# Side-chain edits at the interface of an antibody Fv and an arsenic resistance regulator

The starting design was an antibody Fv modelled against an arsenic resistance transcriptional regulator from Gammaproteobacteria. All structures and binding effects described here were model predictions, and experiments might show something different.

Target sequence: MSDALNPAELFKALADETRSRIALLVTREGELCVCELTAALGQSQPKISRHLALLRSCGLLADRRQGQWIYYRLHPQLSPWVTTLLQDTLEANSSWLQADLQRLQTMADRPVRCC

Starting design: VH: EVQLVESGGGLVQPGGSLRLSCAASGFTFSDYNMNWVRQAPGKGLEWVGEIQSKSFRYTTHYAESVKGRFTISRDDSKNSLYLQMNSLKTEDTAVYYCAREPLTEVPEDDPGIYEFPWGQGTTVTVSS VL: DIVMTQTPLSLSVTPGQPASISCKSSQSLEIDPDLQALNWVLQKPGQSPQRLIYEGTNRDSGVPDRFSGSGSGTDFTLKISRVEAEDVGVYYCMQDESPLTFGQGTKLEIK

Computed backbone of the complex, before any changes:
Amino acid sequence: MSDALNPAELFKALADETRSRIALLVTREGELCVCELTAALGQSQPKISRHLALLRSCGLLADRRQGQWIYYRLHPQLSPWVTTLLQDTLEANSSWLQADLQRLQTMADRPVRCC
Amino acid sequence: EVQLVESGGGLVQPGGSLRLSCAASGFTFSDYNMNWVRQAPGKGLEWVGEIQSKSFRYTTHYAESVKGRFTISRDDSKNSLYLQMNSLKTEDTAVYYCAREPLTEVPEDDPGIYEFPWGQGTTVTVSS
Amino acid sequence: DIVMTQTPLSLSVTPGQPASISCKSSQSLEIDPDLQALNWVLQKPGQSPQRLIYEGTNRDSGVPDRFSGSGSGTDFTLKISRVEAEDVGVYYCMQDESPLTFGQGTKLEIK
């Protein structure tokens, strides 16, 4: 279909607090699995999975399976302006993610493969 | 073709125990969260609980009405889902269904990824 | 838990006439305007439940186009444009945001 995420598609995908937090957490961490995102955001797995599906379908995130684990990362073919936007947003708003990061950092049994 | 077959239902006295099984075939069982849903005679559907896939650390969740009495487990090597029911009450009398939760976190072209298959059910009767 | 409330609980319809079932949730089921965590499930007499509609509006494979789902947020509707004899059974709305909860069911009968 479209090979590039346009600004309207990006802003529509991120016009949701959960999806914005997911995008920034993945930007910060590189790769995260659904269990890590569920723990970080304190929301149910089906809700997180549906938000991830929306981010994947618009081309912002890519997933990969490794064994039984599914990991999400920024899509490797994203235009540099998108990755720059996310990195700048993360850098300017790190305090907004503090509670999410605390929950992630205290999570028991984080997948070792993710890191 | 996706199939789910429940077994292990029967007649049991209050306070007793019973273990239900659900045999799965036609899909990669280890990828999916699984649910138990029950239906009391003449009543509607009631969610009993879930067990998540290995990707979610086999986390379980239970309806308040069964917490502490029921335990959901799975054996991915046998494509099997289990419901251990202890301290049974007459209110637990129902047909018990297993159901496969649709996979929403993996954008695969896998046939049937969005399907919501249910088994045929197994009947549990709790009476003195 | 998210409480699901269906109306009516019973519906008697002449073949070929439309039917409409309402479902209200105690919390919004909206993930996105076009993605509602709302499903419609039919249990025909003597059968296990089967899903008809997922994500608010999408028909499952093999479901006739006379079935349509609509609504968003907390208010949802299942419509059958022309009821046929094979449509008898109990219809449940179900949310799958977490944990699964069902409406009370609507029994559809042919008169």

Numbering is sequential along each chain. Antibody residues are marked heavy or light, and all others belong to the target.

The light chain lay against a basic, largely helical surface, where light Asp32, light Asp96 and light Glu97 formed salt bridges with target Arg19, Arg50 and Lys47, respectively. Light Ile31 and light Leu35 added packing around Arg50. In CDR-H2, heavy Phe56 covered Val34, Cys35 and Gln45, while heavy Arg57 reached Trp69 and Asp109. CDR-H3 engaged mainly through heavy Glu105. Each trial was compared with its parent, the best design up to that point.

## The heavy-chain loops and CDR-L3

Trial 1 combined heavy Arg57Phe, heavy Thr104Glu and light Glu97Asp, and predicted affinity was essentially unchanged. Heavy Phe57 still lay against Trp69 and Asp109 but lacked the arginine's hydrogen bond to the Asp109 backbone. Heavy Glu104 gained a salt bridge to Arg50, and light Asp97 preserved the one to Lys47. Gains and losses may have cancelled, and the parent was kept.

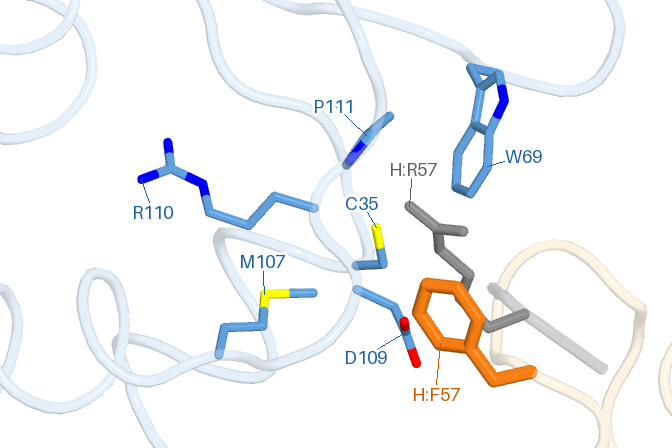
Heavy Arg57Phe near target Trp69 and Asp109, with the old side chain in gray, the new one in orange and target residues in blue. Each close-up shows one of several predicted models, with close polar atoms joined by dashes; the text counts only contacts that most of the models share.

Heavy Glu105Ile, in trial 2, left predicted affinity about where it was. The glutamate had hydrogen-bonded to Ser49 through its side chain and to Arg56 and Tyr72 through its backbone, whereas isoleucine only grazed Val34 and Ile70. The contacts did not explain why this loss was tolerated. The edit was not retained.

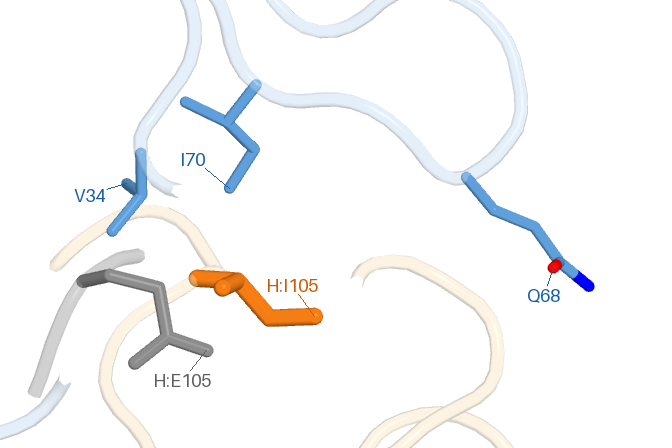
Heavy Glu105Ile near target Val34 and Ile70, with the parent superimposed on the new pose.

Trial 3 paired heavy Glu105Asp with light Glu97Asp and was computed to be neutral. Each edit shortened an acid by one methylene group. Heavy Asp105 lost the hydrogen bond to Ser49 but kept its packing and backbone bonds, and light Asp97 still reached Ser44 and Lys47. The extra length seemed dispensable, and the parent stood.

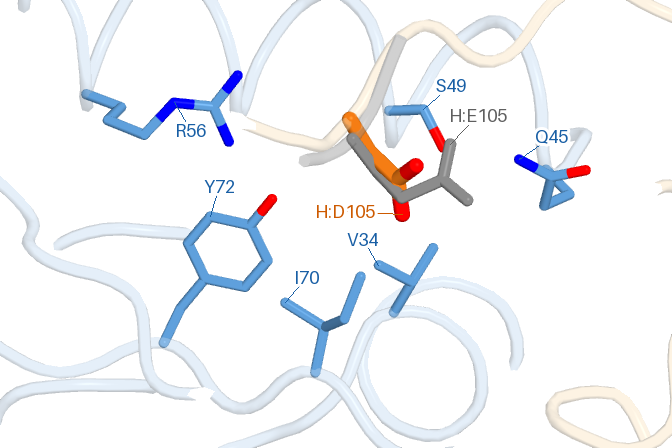
Heavy Glu105Asp among target Val34, Ser49, Arg56 and Tyr72.

With heavy Asn33Ser and heavy Pro107His in trial 4, the modelled interface neither improved nor deteriorated. The shorter serine gave up a hydrogen bond to Gln45. Where proline had only brushed Arg56, histidine hydrogen-bonded to Arg65 and rested on Ile70. One polar contact may have replaced another, and neither edit was carried forward.

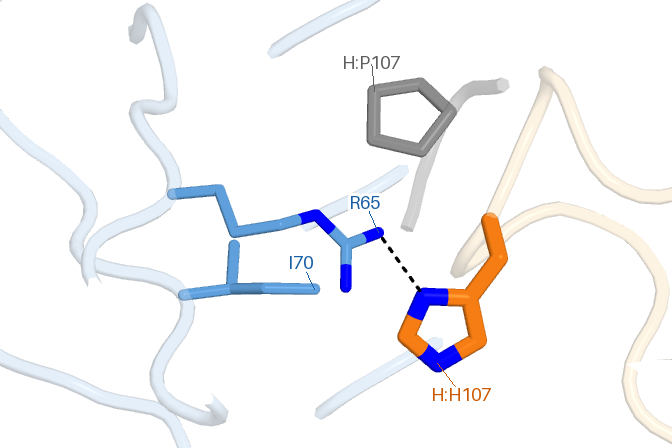
Heavy Pro107His beside target Arg65 and Ile70, with the parent overlaid on the new pose.

Trial 5 introduced heavy Thr104Tyr alone, and predicted affinity rose sharply. Threonine had made only glancing contact with the target helix, whereas tyrosine packed against Pro46 and Arg50. An aromatic ring offers a broad face to both proline and arginine, which probably suited this patch. Elsewhere, heavy Arg57 gained a salt bridge to Asp109 and heavy Glu105 settled against Tyr72. This variant became the parent.

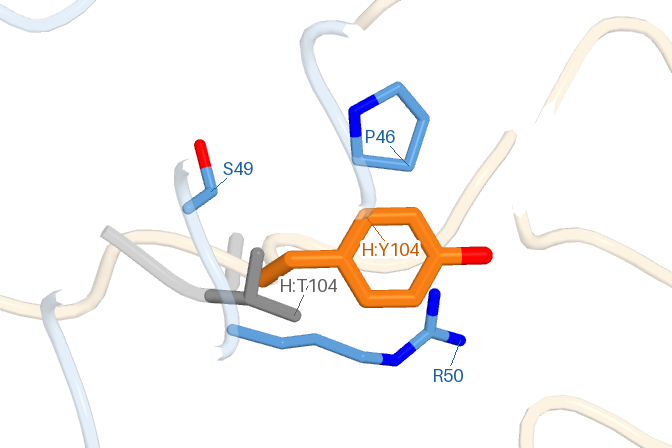
Heavy Thr104Tyr with target Pro46, Ser49 and Arg50.

The trial 6 variant, carrying heavy Arg57Phe and light Pro99His, was predicted to bind more tightly. Phenylalanine kept the packing against Trp69 and Asp109 while giving up the hydrogen bond and salt bridge to the latter. Light position 99 made no lasting target contact before or after. The contacts did not account for the gain, and neither edit could be credited alone. Both were carried forward.

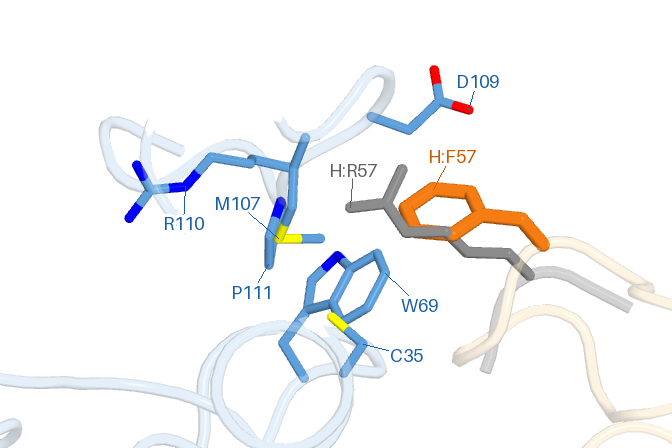
Heavy Arg57Phe with target Cys35, Trp69, Asp109 and Arg110.

## CDR-H2 and CDR-L1

In trial 7, heavy Lys54Arg, heavy Phe56Ser and light Ile31Leu were made together, and predicted affinity fell steeply. Heavy Arg54 added a hydrogen bond to Gln68, but heavy Ser56 could not replace the ring that had covered Val34, Cys35 and Gln45. Light Leu31 lost contact with His51 and the backbone hydrogen bond to Arg19. Poorer packing in either loop, or both, was a plausible cause. The edits were discarded.

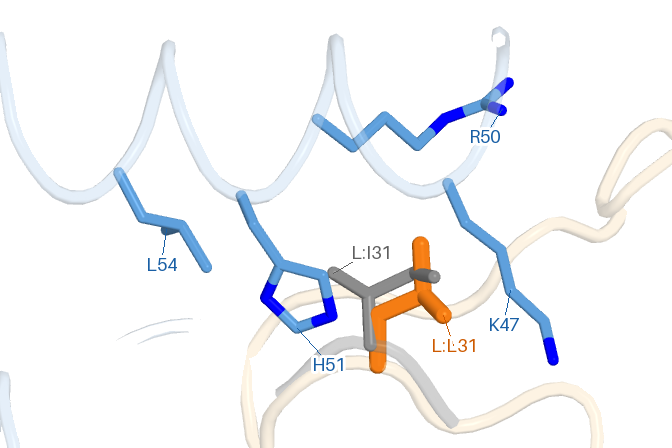
Light Ile31Leu beside target Lys47, Arg50 and His51.

Trial 8 brought together heavy Lys54Gly, heavy Val106Leu and light Ala37Met, and the modelled interface improved. Glycine gave up the lysine's packing against Gln68. Heavy Leu106 reached Ile70, where valine had made no stable contact, and light Met37 extended across Pro46, Lys47 and Arg50, where alanine had scarcely met the target. Heavy Gln52 also gained a hydrogen bond to Gln45. The longer nonpolar side chains may have filled unused space, although their effects were not separated. All three edits entered the parent.

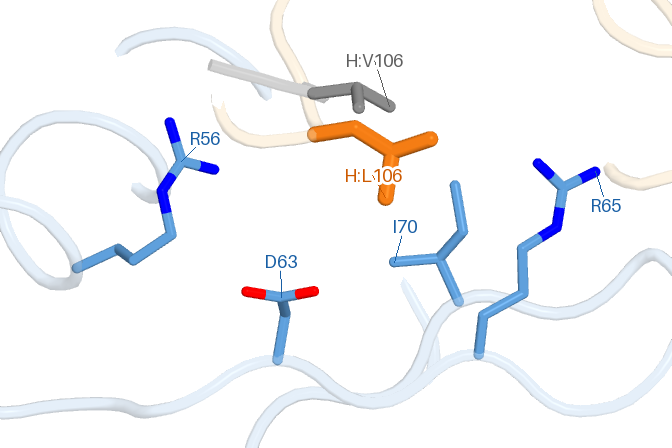
Heavy Val106Leu near target Arg56, Arg65 and Ile70.

Heavy Gly54Lys, heavy Ser55Asn and heavy Phe57Gly, combined in trial 9, were computed to be unfavorable. The restored lysine lay against Gln68, and asparagine hydrogen-bonded to the backbone of that residue. Heavy Gly57, however, lost all the ring's packing against Cys35, Trp69, Asp109 and Arg110. That loss, perhaps with greater loop flexibility, probably outweighed the additions, and the parent was retained.

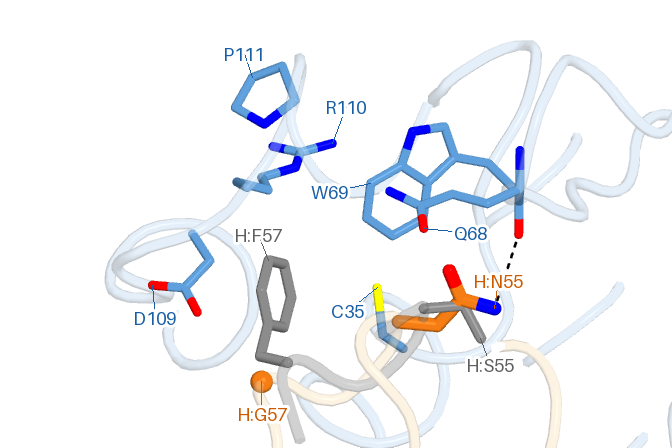
Heavy Ser55Asn and heavy Phe57Gly with target Gln68, Trp69 and Asp109.

## The light chain around target Arg50

Trial 10 comprised heavy Asn33Thr, light Met37Val and light Asp96Leu, and predicted affinity held steady. The heavy-chain hydrogen bonds to Gln45 disappeared, light Val37 reached only Arg50, and light Leu96 exchanged the Arg50 salt bridge for packing against Pro46. New contacts from heavy Tyr104 to Ser49 and Arg56, and from light Glu55 to Arg50, may have compensated. The parent did not change.

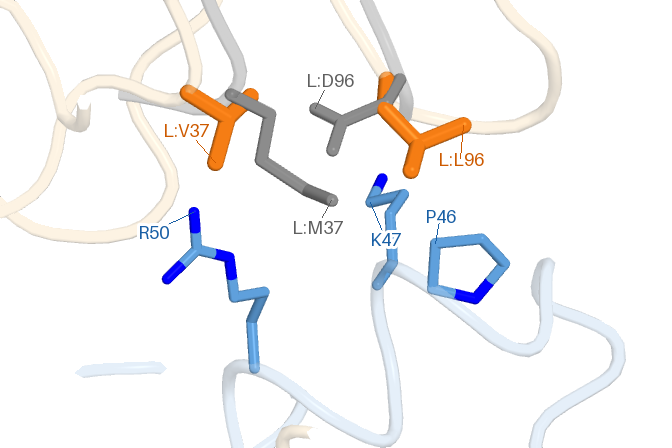
Light Met37Val and light Asp96Leu with target Pro46, Lys47 and Arg50.

Light Leu35Ile and light Asp96Arg, in trial 11, made no appreciable difference to predicted affinity. Isoleucine met Arg50 and Leu54 as leucine had. Light Arg96 lost the salt bridge and only skimmed Pro46. Tolerance of this charge reversal suggested that the bridge was not essential, although new heavy-chain hydrogen bonds to Gln68 could have masked a cost. Neither edit was kept.

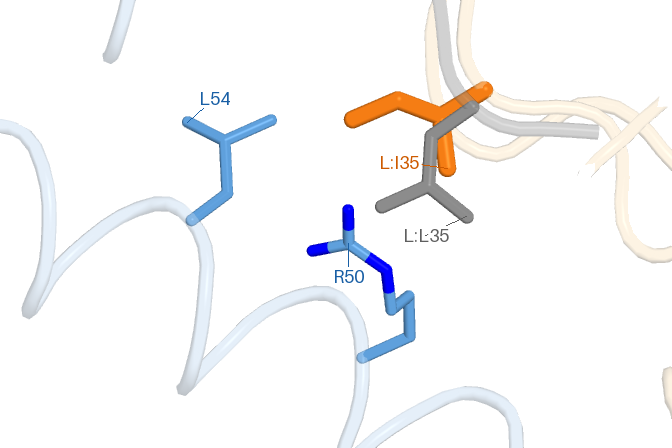
Light Leu35Ile next to target Arg50 and Leu54.

When light Asp96Tyr was made alone in trial 12, predicted affinity decreased. Tyrosine lost the Arg50 salt bridge and hardly engaged Pro46, while light Leu35 came away from Arg50. Because the leucine and arginine variants had lacked the same bridge without a net penalty, poor accommodation of the bulky, rigid ring may have contributed. The parent kept its aspartate.

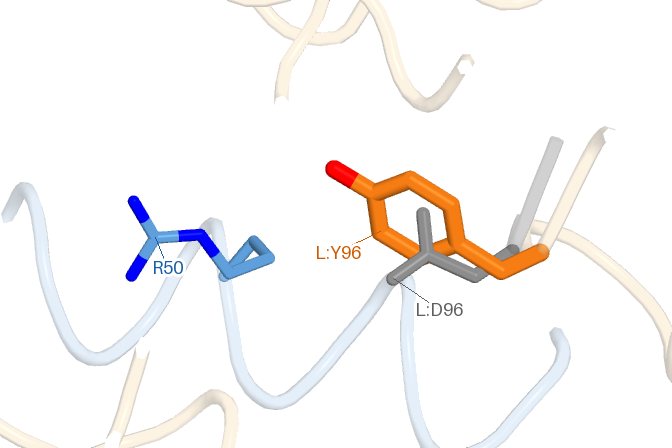
Light Asp96Tyr beside target Arg50.

## Heavy-chain contacts with target Arg50 and Trp69

Trial 13 joined heavy Tyr104Leu to light Glu97Asp, giving a variant predicted to bind more weakly. Leucine still lay against Arg50, and light Asp97 kept its bonds to Ser44 and Lys47, although light Met37 lost contact with Lys47. The light-chain edit had appeared in neutral trials 1 and 3, so removal of the ring was the likelier cause. Both edits were dropped.

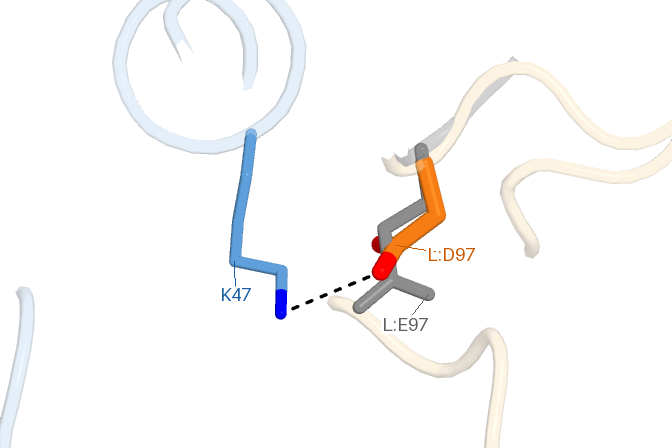
Light Glu97Asp with target Lys47.

With heavy Tyr104Gly in trial 14, the modelled interface deteriorated. Packing against Arg50 gave way to marginal contact with Ser49, Arg50 and Ala53, and both heavy Glu105 and heavy Pro107 lost their hold on Arg56. Glycine probably left a gap and loosened CDR-H3, and it was not adopted.

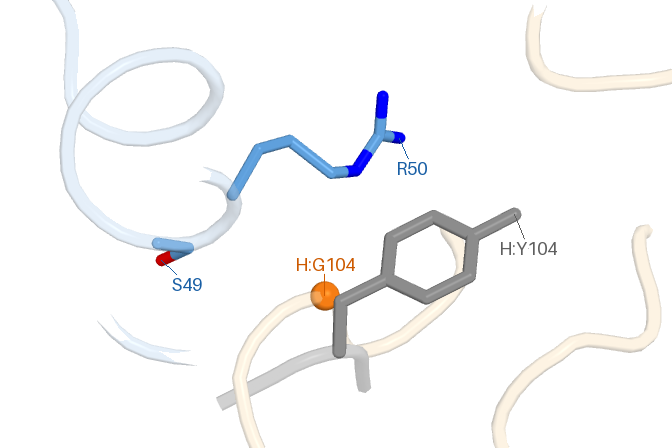
Heavy Tyr104Gly near target Ser49 and Arg50.

Heavy Tyr104Gln, the sole edit in trial 15, was computed to be unfavorable. Like leucine, glutamine maintained contact with Arg50, which suggested that reaching this residue was not enough without an aromatic face. The hydrogen bond from heavy Gln52 to Gln45 was also lost, though it had been absent in neutral trial 10 as well. Tyrosine stayed in the parent.

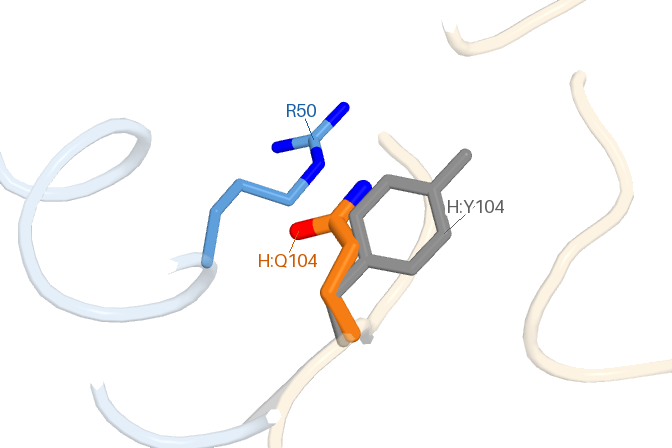
Heavy Tyr104Gln next to target Arg50.

Trial 16 introduced heavy Phe57Tyr, with little effect on predicted affinity. Tyrosine remained against Trp69 and Asp109 but no longer packed against Cys35 or Arg110, and heavy Ser55 traded its Trp69 contact for a hydrogen bond to the Gln68 backbone. Either ring appeared adequate, and phenylalanine was retained.

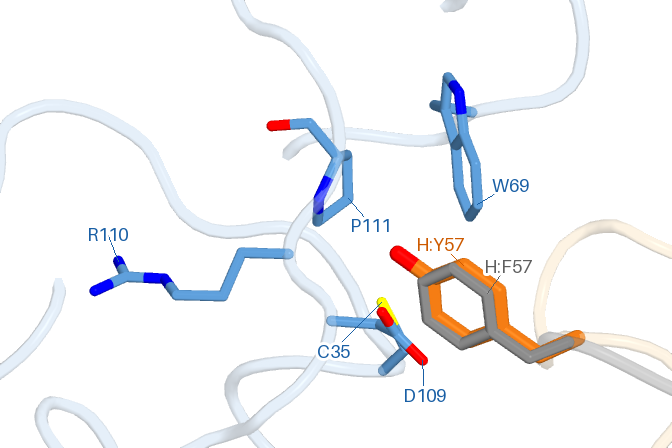
Heavy Phe57Tyr among target Cys35, Trp69, Asp109 and Arg110.

## The interface as a whole

The best design was that of trial 8. It differed from the start by heavy Lys54Gly, Arg57Phe, Thr104Tyr and Val106Leu, and by light Ala37Met and Pro99His. Its interface was modelled with confidence, and it was predicted to bind much more tightly than the starting design.

Final design: VH: EVQLVESGGGLVQPGGSLRLSCAASGFTFSDYNMNWVRQAPGKGLEWVGEIQSGSFFYTTHYAESVKGRFTISRDDSKNSLYLQMNSLKTEDTAVYYCAREPLYELPEDDPGIYEFPWGQGTTVTVSS VL: DIVMTQTPLSLSVTPGQPASISCKSSQSLEIDPDLQMLNWVLQKPGQSPQRLIYEGTNRDSGVPDRFSGSGSGTDFTLKISRVEAEDVGVYYCMQDESHLTFGQGTKLEIK

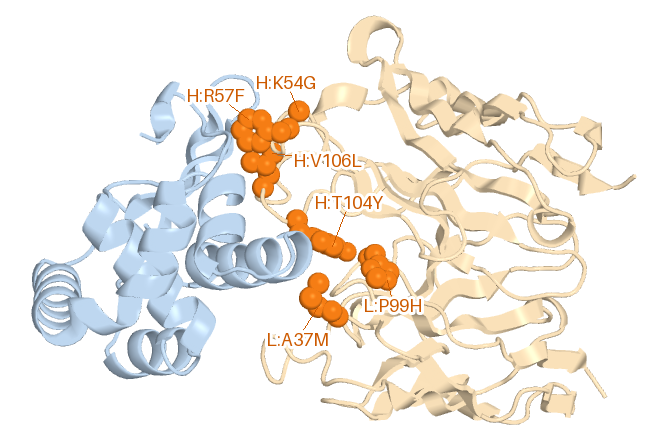
The final complex, with the target in pale blue, the binder in pale orange and side chains that differ from the start as orange spheres.

The predictions favored broad packing over target Pro46, Lys47 and Arg50. The clearest preference was for tyrosine at heavy position 104, with light Ile31, light Met37 and a branched aliphatic residue at light position 35 covering the same helix. Near Val34, Cys35 and Trp69, the preferred designs had phenylalanine at heavy position 56 and phenylalanine or tyrosine at heavy position 57, while heavy Leu106 reached Ile70. Most of these preferences rested on combined edits and were less certain than that for heavy Tyr104.

Acids at light positions 32, 55, 96 and 97 complemented the basic surface, although the first two were never varied and the third could be replaced in some combinations. Either acid served at light position 97, and heavy positions 33 and 105 tolerated the replacements tried. The predictions argued against small or nonaromatic side chains at heavy position 104, tyrosine at light position 96, and combinations that stripped either phenylalanine ring from CDR-H2.